# A nanobody at the strand edge of a DUF6898 protein

A glutamate at the head of a largely hydrophobic β-strand marks the site on this target, a bacterial DUF6898 domain-containing protein. The structures described here are computed, so every effect on binding is a prediction and none is a measurement.

Target sequence: MTDNPLKNREVIIEFQQIGTIVRVSAMDVKTLTEAIIQGPANTPKPILERNALKKLEYTLKKKGIIPA

Starting nanobody: QVQLVETGGGLVQPGGSLRLSCTASGFTVSSYLMNWVRQAPGKGLEWLSGISSGSGRTYYADSVKGRFTISRDNAKNTLYLQMNSLQPDDTAVYFCAKARIIIVTGGDVSLRDAYWGQGTQVTVSS

Predicted starting complex, target first:
């Protein structure tokens, strides 16, 4: 069983296609902390989603919002 | 145990207004991000609006901004959607939802770890 890295956080993820690139924003709703990744538009959405969430988790830990 | 019940749908003429209600049980609506979503016939799920926990910061999709207003009544544990200037394109089943992750791609939405009710039908027709 794989734990969800942000299981106790509410997150909004937005995919924006910009030509051949997709910009993916993950925002922690409580603090408005945002992490952004980009990747090729043909990348599977679950991969982009996971990567955006991982970057958000890292950012929240670095800011002390969630424990390391 | 967690339940959400949407009411207030119906038939309305173009330009008309409706107020939808969503009564929650099993949790306190003010403690979570609460959302309205809709599904038009033959279409995917569309996110419309959200209201955050605590102070109640509100969020709107561009397609409904200025026409729809989300609010809540904490004493009644109830979420509302005031819908004005309704047009035939607003015809859909409307759901309130508690979700941990909201994923928006263009106009479509996916929800993770979500609860929602049976929905309420809104039909806009002359």

Numbering is sequential along each chain and follows no antibody scheme. In the starting model, the binder's CDR3 pairs backbone to backbone with target Val11, Ile13 and Phe15. CDR1 meets the glutamate, Glu10, and CDR2 rests on target Leu32. Each round compares one change with the parent sequence, the best design so far.

## The head of the strand and the adjoining loop

Round 1 changes binder Arg100 to Glu. This CDR3 arginine hydrogen-bonds to the backbone of target Leu6 and Lys7, lies against Lys7, and pairs its own backbone with Val11. Predicted binding is greatly reduced, and the model finds no reliable placement for the nanobody. A carboxylate cannot donate hydrogen bonds to backbone carbonyls, which probably contributes.

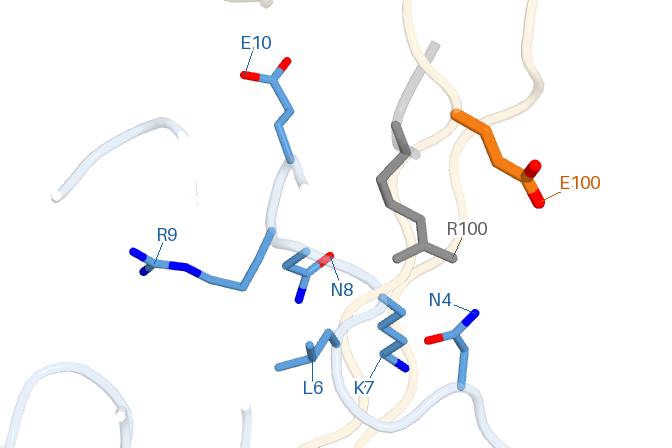
Arg100 to Glu, laid onto the parent's pose, with the old side chain gray, the new one orange and target residues, including Leu6, Lys7 and Glu10, blue. Each close-up shows one of several predicted models, with close polar atoms joined by dashes; a bond that most other predictions lack is treated as absent in the text.

Round 2 takes binder Arg100 to Gly, removing the side chain that reaches target Leu6 and Lys7. The modelled interaction gets much weaker. No dependable complex emerges, suggesting that backbone pairing at this position is not enough.

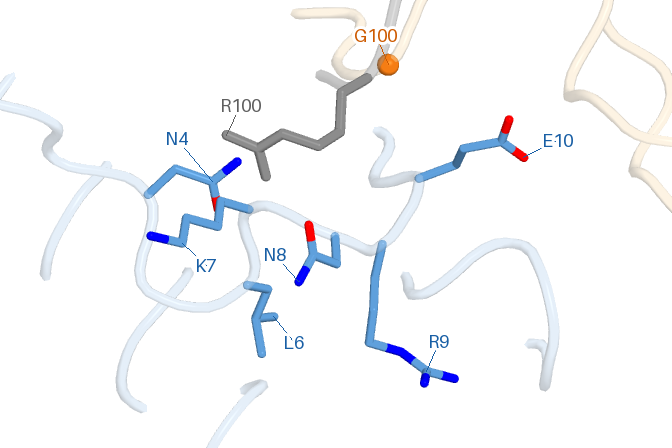
Arg100 to Gly beside target Leu6, Lys7 and Arg9.

In round 3, binder Arg100 to Trp offers the same target loop a large aromatic ring. By the model, this variant is far less likely to bind. Its position is uncertain, and bulk apparently cannot replace the arginine's hydrogen bonds.

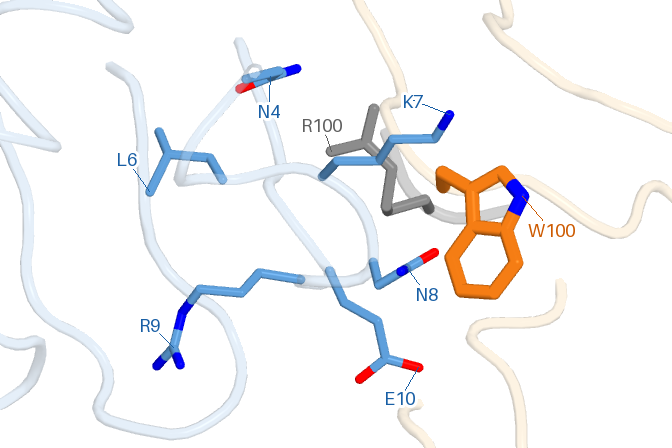
Arg100 to Trp near target Asn4, Leu6 and Lys7.

Round 4 changes binder Leu33 to Asp in CDR1. The leucine touches target Glu10 and Val29, and its backbone hydrogen-bonds to Glu10. The change is predicted to be strongly deleterious. No clear binding mode remains, plausibly because an acid now faces another acid and a nonpolar valine.

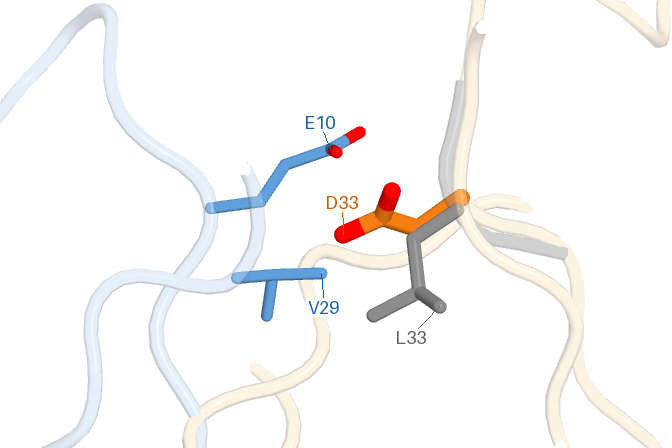
Leu33 to Asp, overlaid on the parent's pose, with target Glu10 and Val29.

Binder Ile102 rests on target Ile12 while its backbone pairs with Val11 and Ile13. With Ile102 to Trp in round 5, predicted binding is sharply reduced. The model cannot settle on a complex; the indole may be too large to let the strands meet.

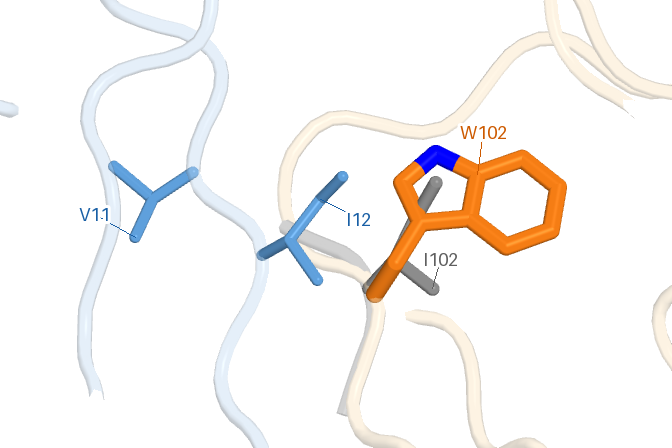
Ile102 to Trp opposite target Val11 and Ile12.

Round 6 changes binder Arg100 to His, putting a polar ring in place of the side chain bonded to target Leu6 and Lys7. The modelled interaction becomes far weaker, with no trustworthy arrangement of the chains. Histidine can donate a hydrogen bond, but is probably too short and too seldom charged to stand in for arginine.

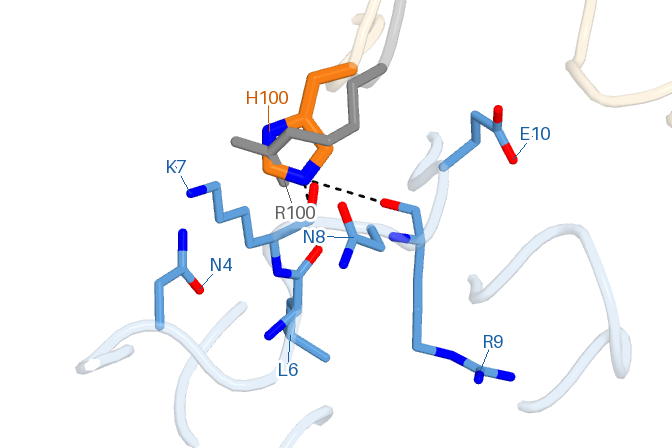
Arg100 to His alongside target Leu6, Lys7 and Asn8.

In round 7, binder Leu33 to Gly removes the side chain lying against target Glu10 and Val29. The model makes this variant much less likely to bind. Gly33 only grazes Glu10, and although binder Ile102 now touches that glutamate, Arg100 loses its bond to target Lys7. The leucine's nonpolar bulk seems to help seat this end of the interface.

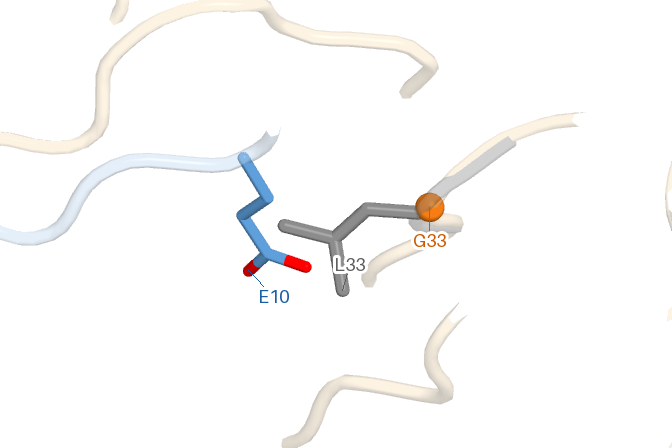
Leu33 to Gly at target Glu10, with the parent binder laid onto the new pose.

## The helix face and the strand's flanks

Round 8 changes binder Ser110 to Arg, at a CDR3 position with no lasting target contact. This is predicted to be beneficial, and Arg110 enters the parent sequence. It forms a salt bridge with Glu49 on the target's helix, while binder Arg100 gives up its bond to target Lys7. The bridge need not be the cause, since a longer polar side chain might also alter how CDR3 sits.

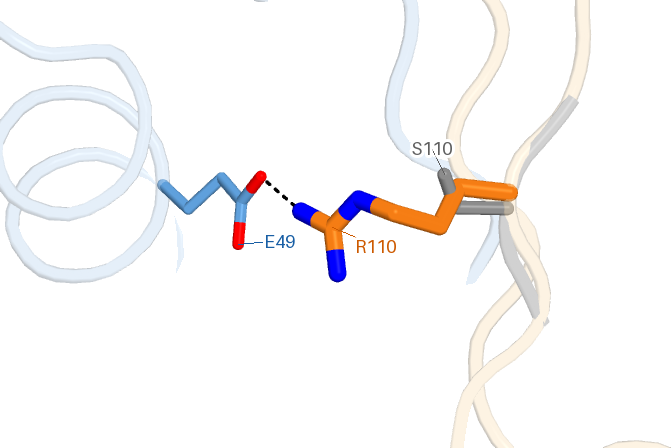
Ser110 to Arg with target Glu49.

Round 9 takes binder Leu33 to Arg. In this parent the leucine touches target Val29 and keeps its backbone bond to Glu10. Predicted binding is severely reduced, and no well-defined complex forms. Although arginine could in principle pair with Glu10, the position appears to need a compact hydrophobic group.

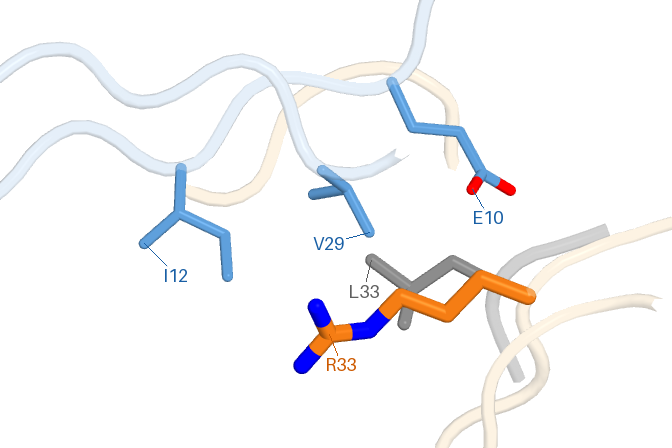
Leu33 to Arg among target Glu10, Ile12 and Val29.

Binder Arg100 now bonds to the backbone of target Leu6, lies along Lys7 and Arg9, and still pairs with Val11. Round 10 changes Arg100 to Tyr, which is predicted to be highly deleterious. The nanobody has no secure placement, perhaps because a rigid ring with one hydroxyl cannot mimic a flexible chain tipped with several donors.

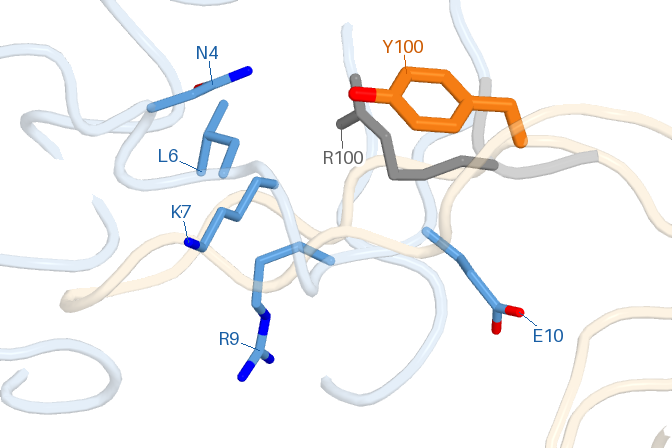
Arg100 to Tyr, superimposed on the parent's pose, near target Leu6, Lys7 and Arg9.

Round 11 changes binder Thr105 to Leu, where CDR3 touches Lys45 of the target's helix. The modelled interaction gets much weaker. Yet Leu105 keeps that contact and adds target Phe15, while binder Tyr59 and Val104 gain contacts with target Val29 and Glu14, respectively. These contacts do not explain the loss.

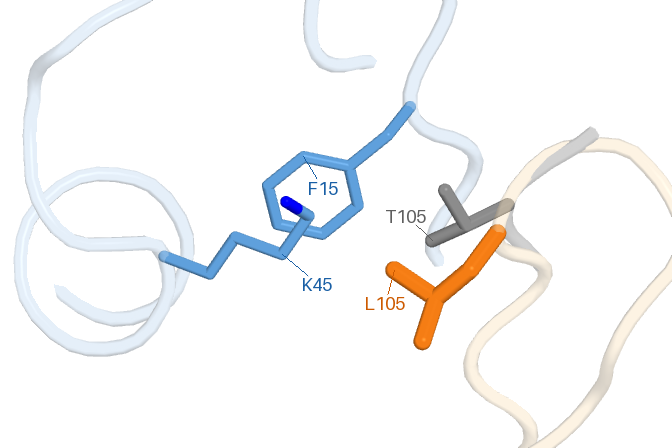
Thr105 to Leu beside target Phe15 and Lys45.

Round 12 tries binder Arg100 to Gly with Arg110 present, removing the side chain that meets target Leu6, Lys7 and Arg9. By the model, binding is far less likely. No stable placement is found, so the salt bridge at the helix apparently cannot compensate.

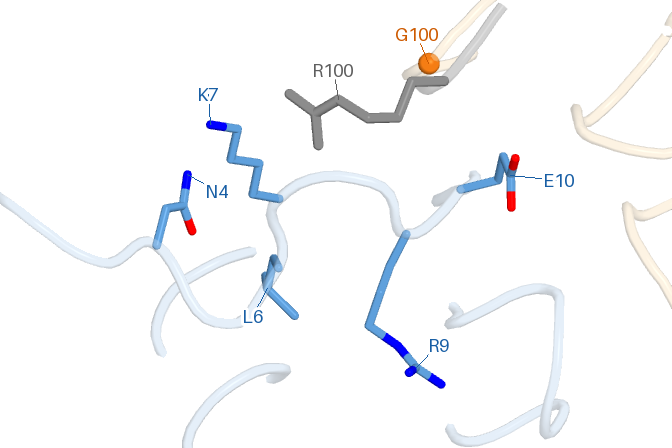
Arg100 to Gly near target Leu6, Lys7 and Arg9.

In round 13, binder Arg110 to Glu reverses the charge paired with target Glu49. Predicted binding is essentially unchanged, and the parent sequence keeps Arg110. Glu110 makes no persistent target contact, but binder Tyr59 gains a hydrogen bond to the backbone of target Val29 and contacts with Val29 and Leu32. Either these offset the lost bridge, or the bridge contributes little.

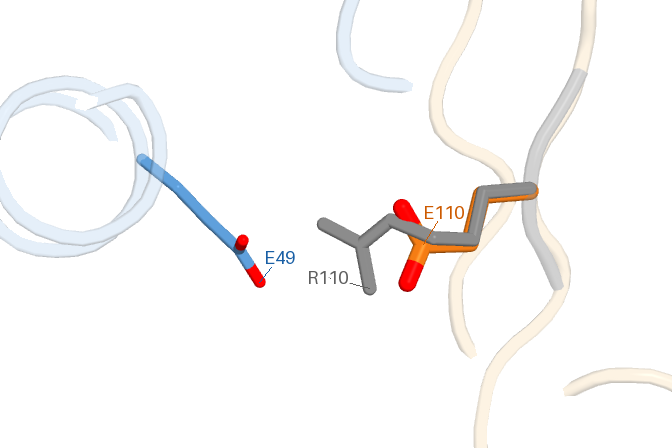
Arg110 to Glu with target Glu49.

## The paired strands and the sheet surface

Round 14 changes binder Ile102 to Val, trimming one carbon from the residue that rests on target Ile12. The modelled interaction gets stronger, and Val102 is carried forward. The backbone bonds to target Val11 and Ile13 remain, while the Ile12 contact disappears. No new contact accounts for the gain, but together with the tryptophan result it suggests a tight space suited to a small, strand-favoring residue.

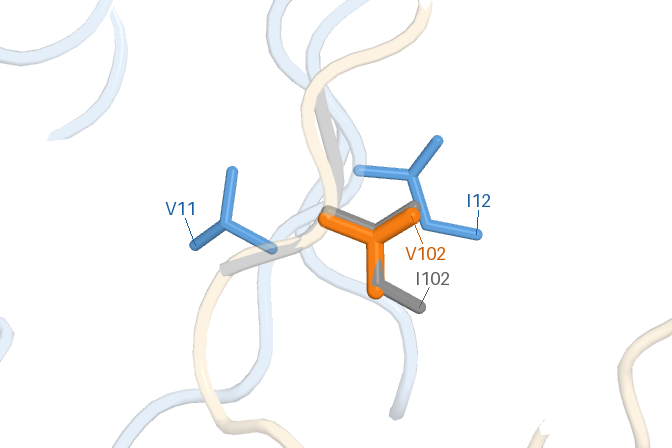
Ile102 to Val across from target Val11 and Ile12.

Round 15 applies binder Arg100 to Gly to this parent, where the arginine still engages target Leu6, Lys7 and Arg9. The change is predicted to be strongly deleterious. The complex is again poorly defined, implying that Val102 does not relieve the need to grip the loop.

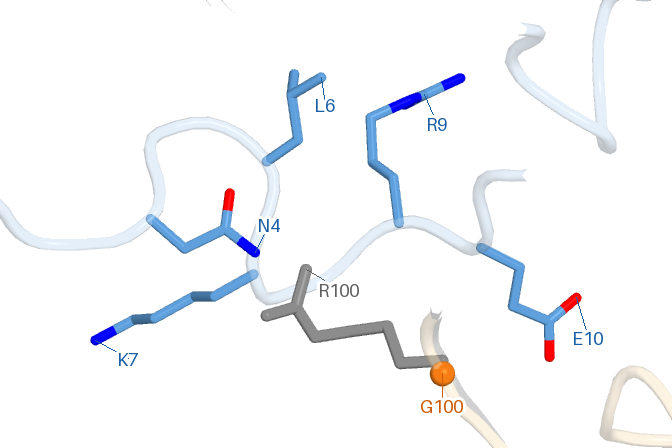
Arg100 to Gly with target Asn4, Leu6, Lys7 and Arg9.

Round 16 changes binder Tyr59 to Trp in CDR2, where the tyrosine touches target Met27. The variant is more likely to bind, by the model, and becomes the parent sequence. Trp59 spans target Ile12, Met27, Val29 and Leu32, so its broader ring probably covers this hydrophobic patch more fully.

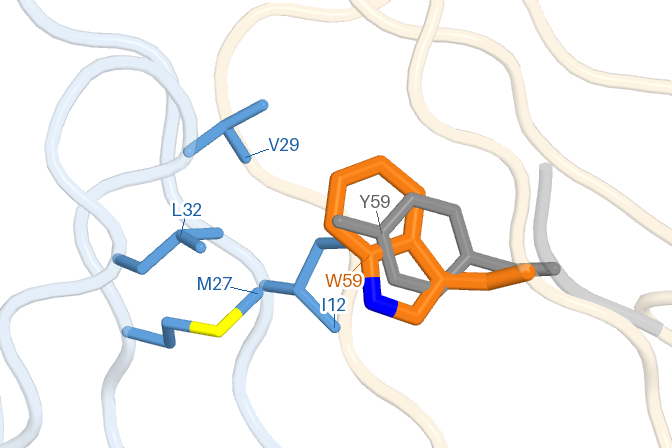
Tyr59 to Trp among target Ile12, Met27, Val29 and Leu32.

In round 17, binder Ile101 to Ser replaces a CDR3 side chain lying against target Val11 and Ile13. Predicted binding is greatly reduced, with no convincing docked arrangement. A small polar serine probably leaves those nonpolar residues uncovered and supports the strand shape less well.

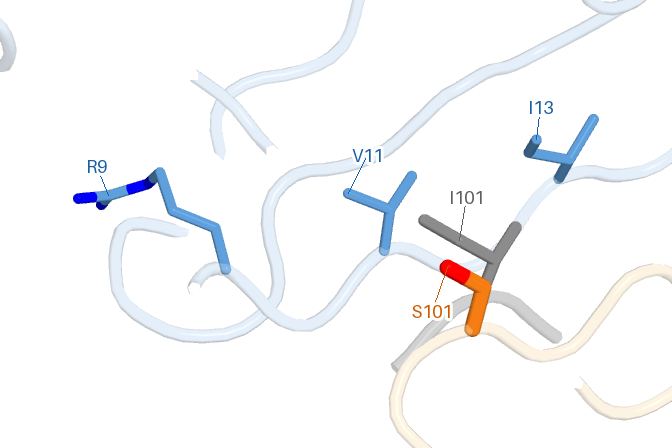
Ile101 to Ser near target Arg9, Val11 and Ile13.

## The interface as a whole

The best design of the series combines Ser110 to Arg, Ile102 to Val and Tyr59 to Trp. Its predicted binding is greatly improved over the start, and its interface is modelled with confidence.

Final nanobody: QVQLVETGGGLVQPGGSLRLSCTASGFTVSSYLMNWVRQAPGKGLEWLSGISSGSGRTWYADSVKGRFTISRDNAKNTLYLQMNSLQPDDTAVYFCAKARIVIVTGGDVRLRDAYWGQGTQVTVSS

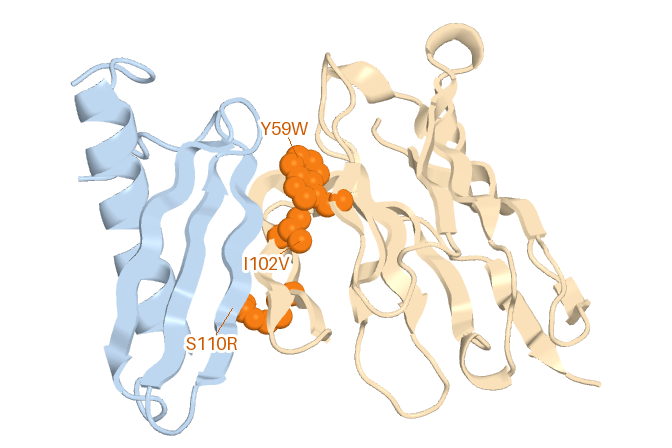
The final complex, with the target pale blue, the binder pale orange and the side chains that differ from the start as orange spheres.

The predictions favor a binder whose CDR3 pairs with the target's strand through the backbone of positions 100, 102 and 104, with arginine at 100 reaching the loop around target Leu6. They favor hydrophobic side chains sized to their places: isoleucine at 101, valine at 102, leucine at 33 beside target Glu10 and Val29, and tryptophan at 59 over the target's Met27 patch. Near the helix, threonine is preferred to leucine at binder position 105, while at 110 arginine is preferred to serine but its positive charge appears dispensable.

The changes to avoid in the binder, by these predictions, are acidic, aromatic or glycine replacements for Arg100, charge or glycine at 33, a small polar residue at 101, and a bulky ring at 102.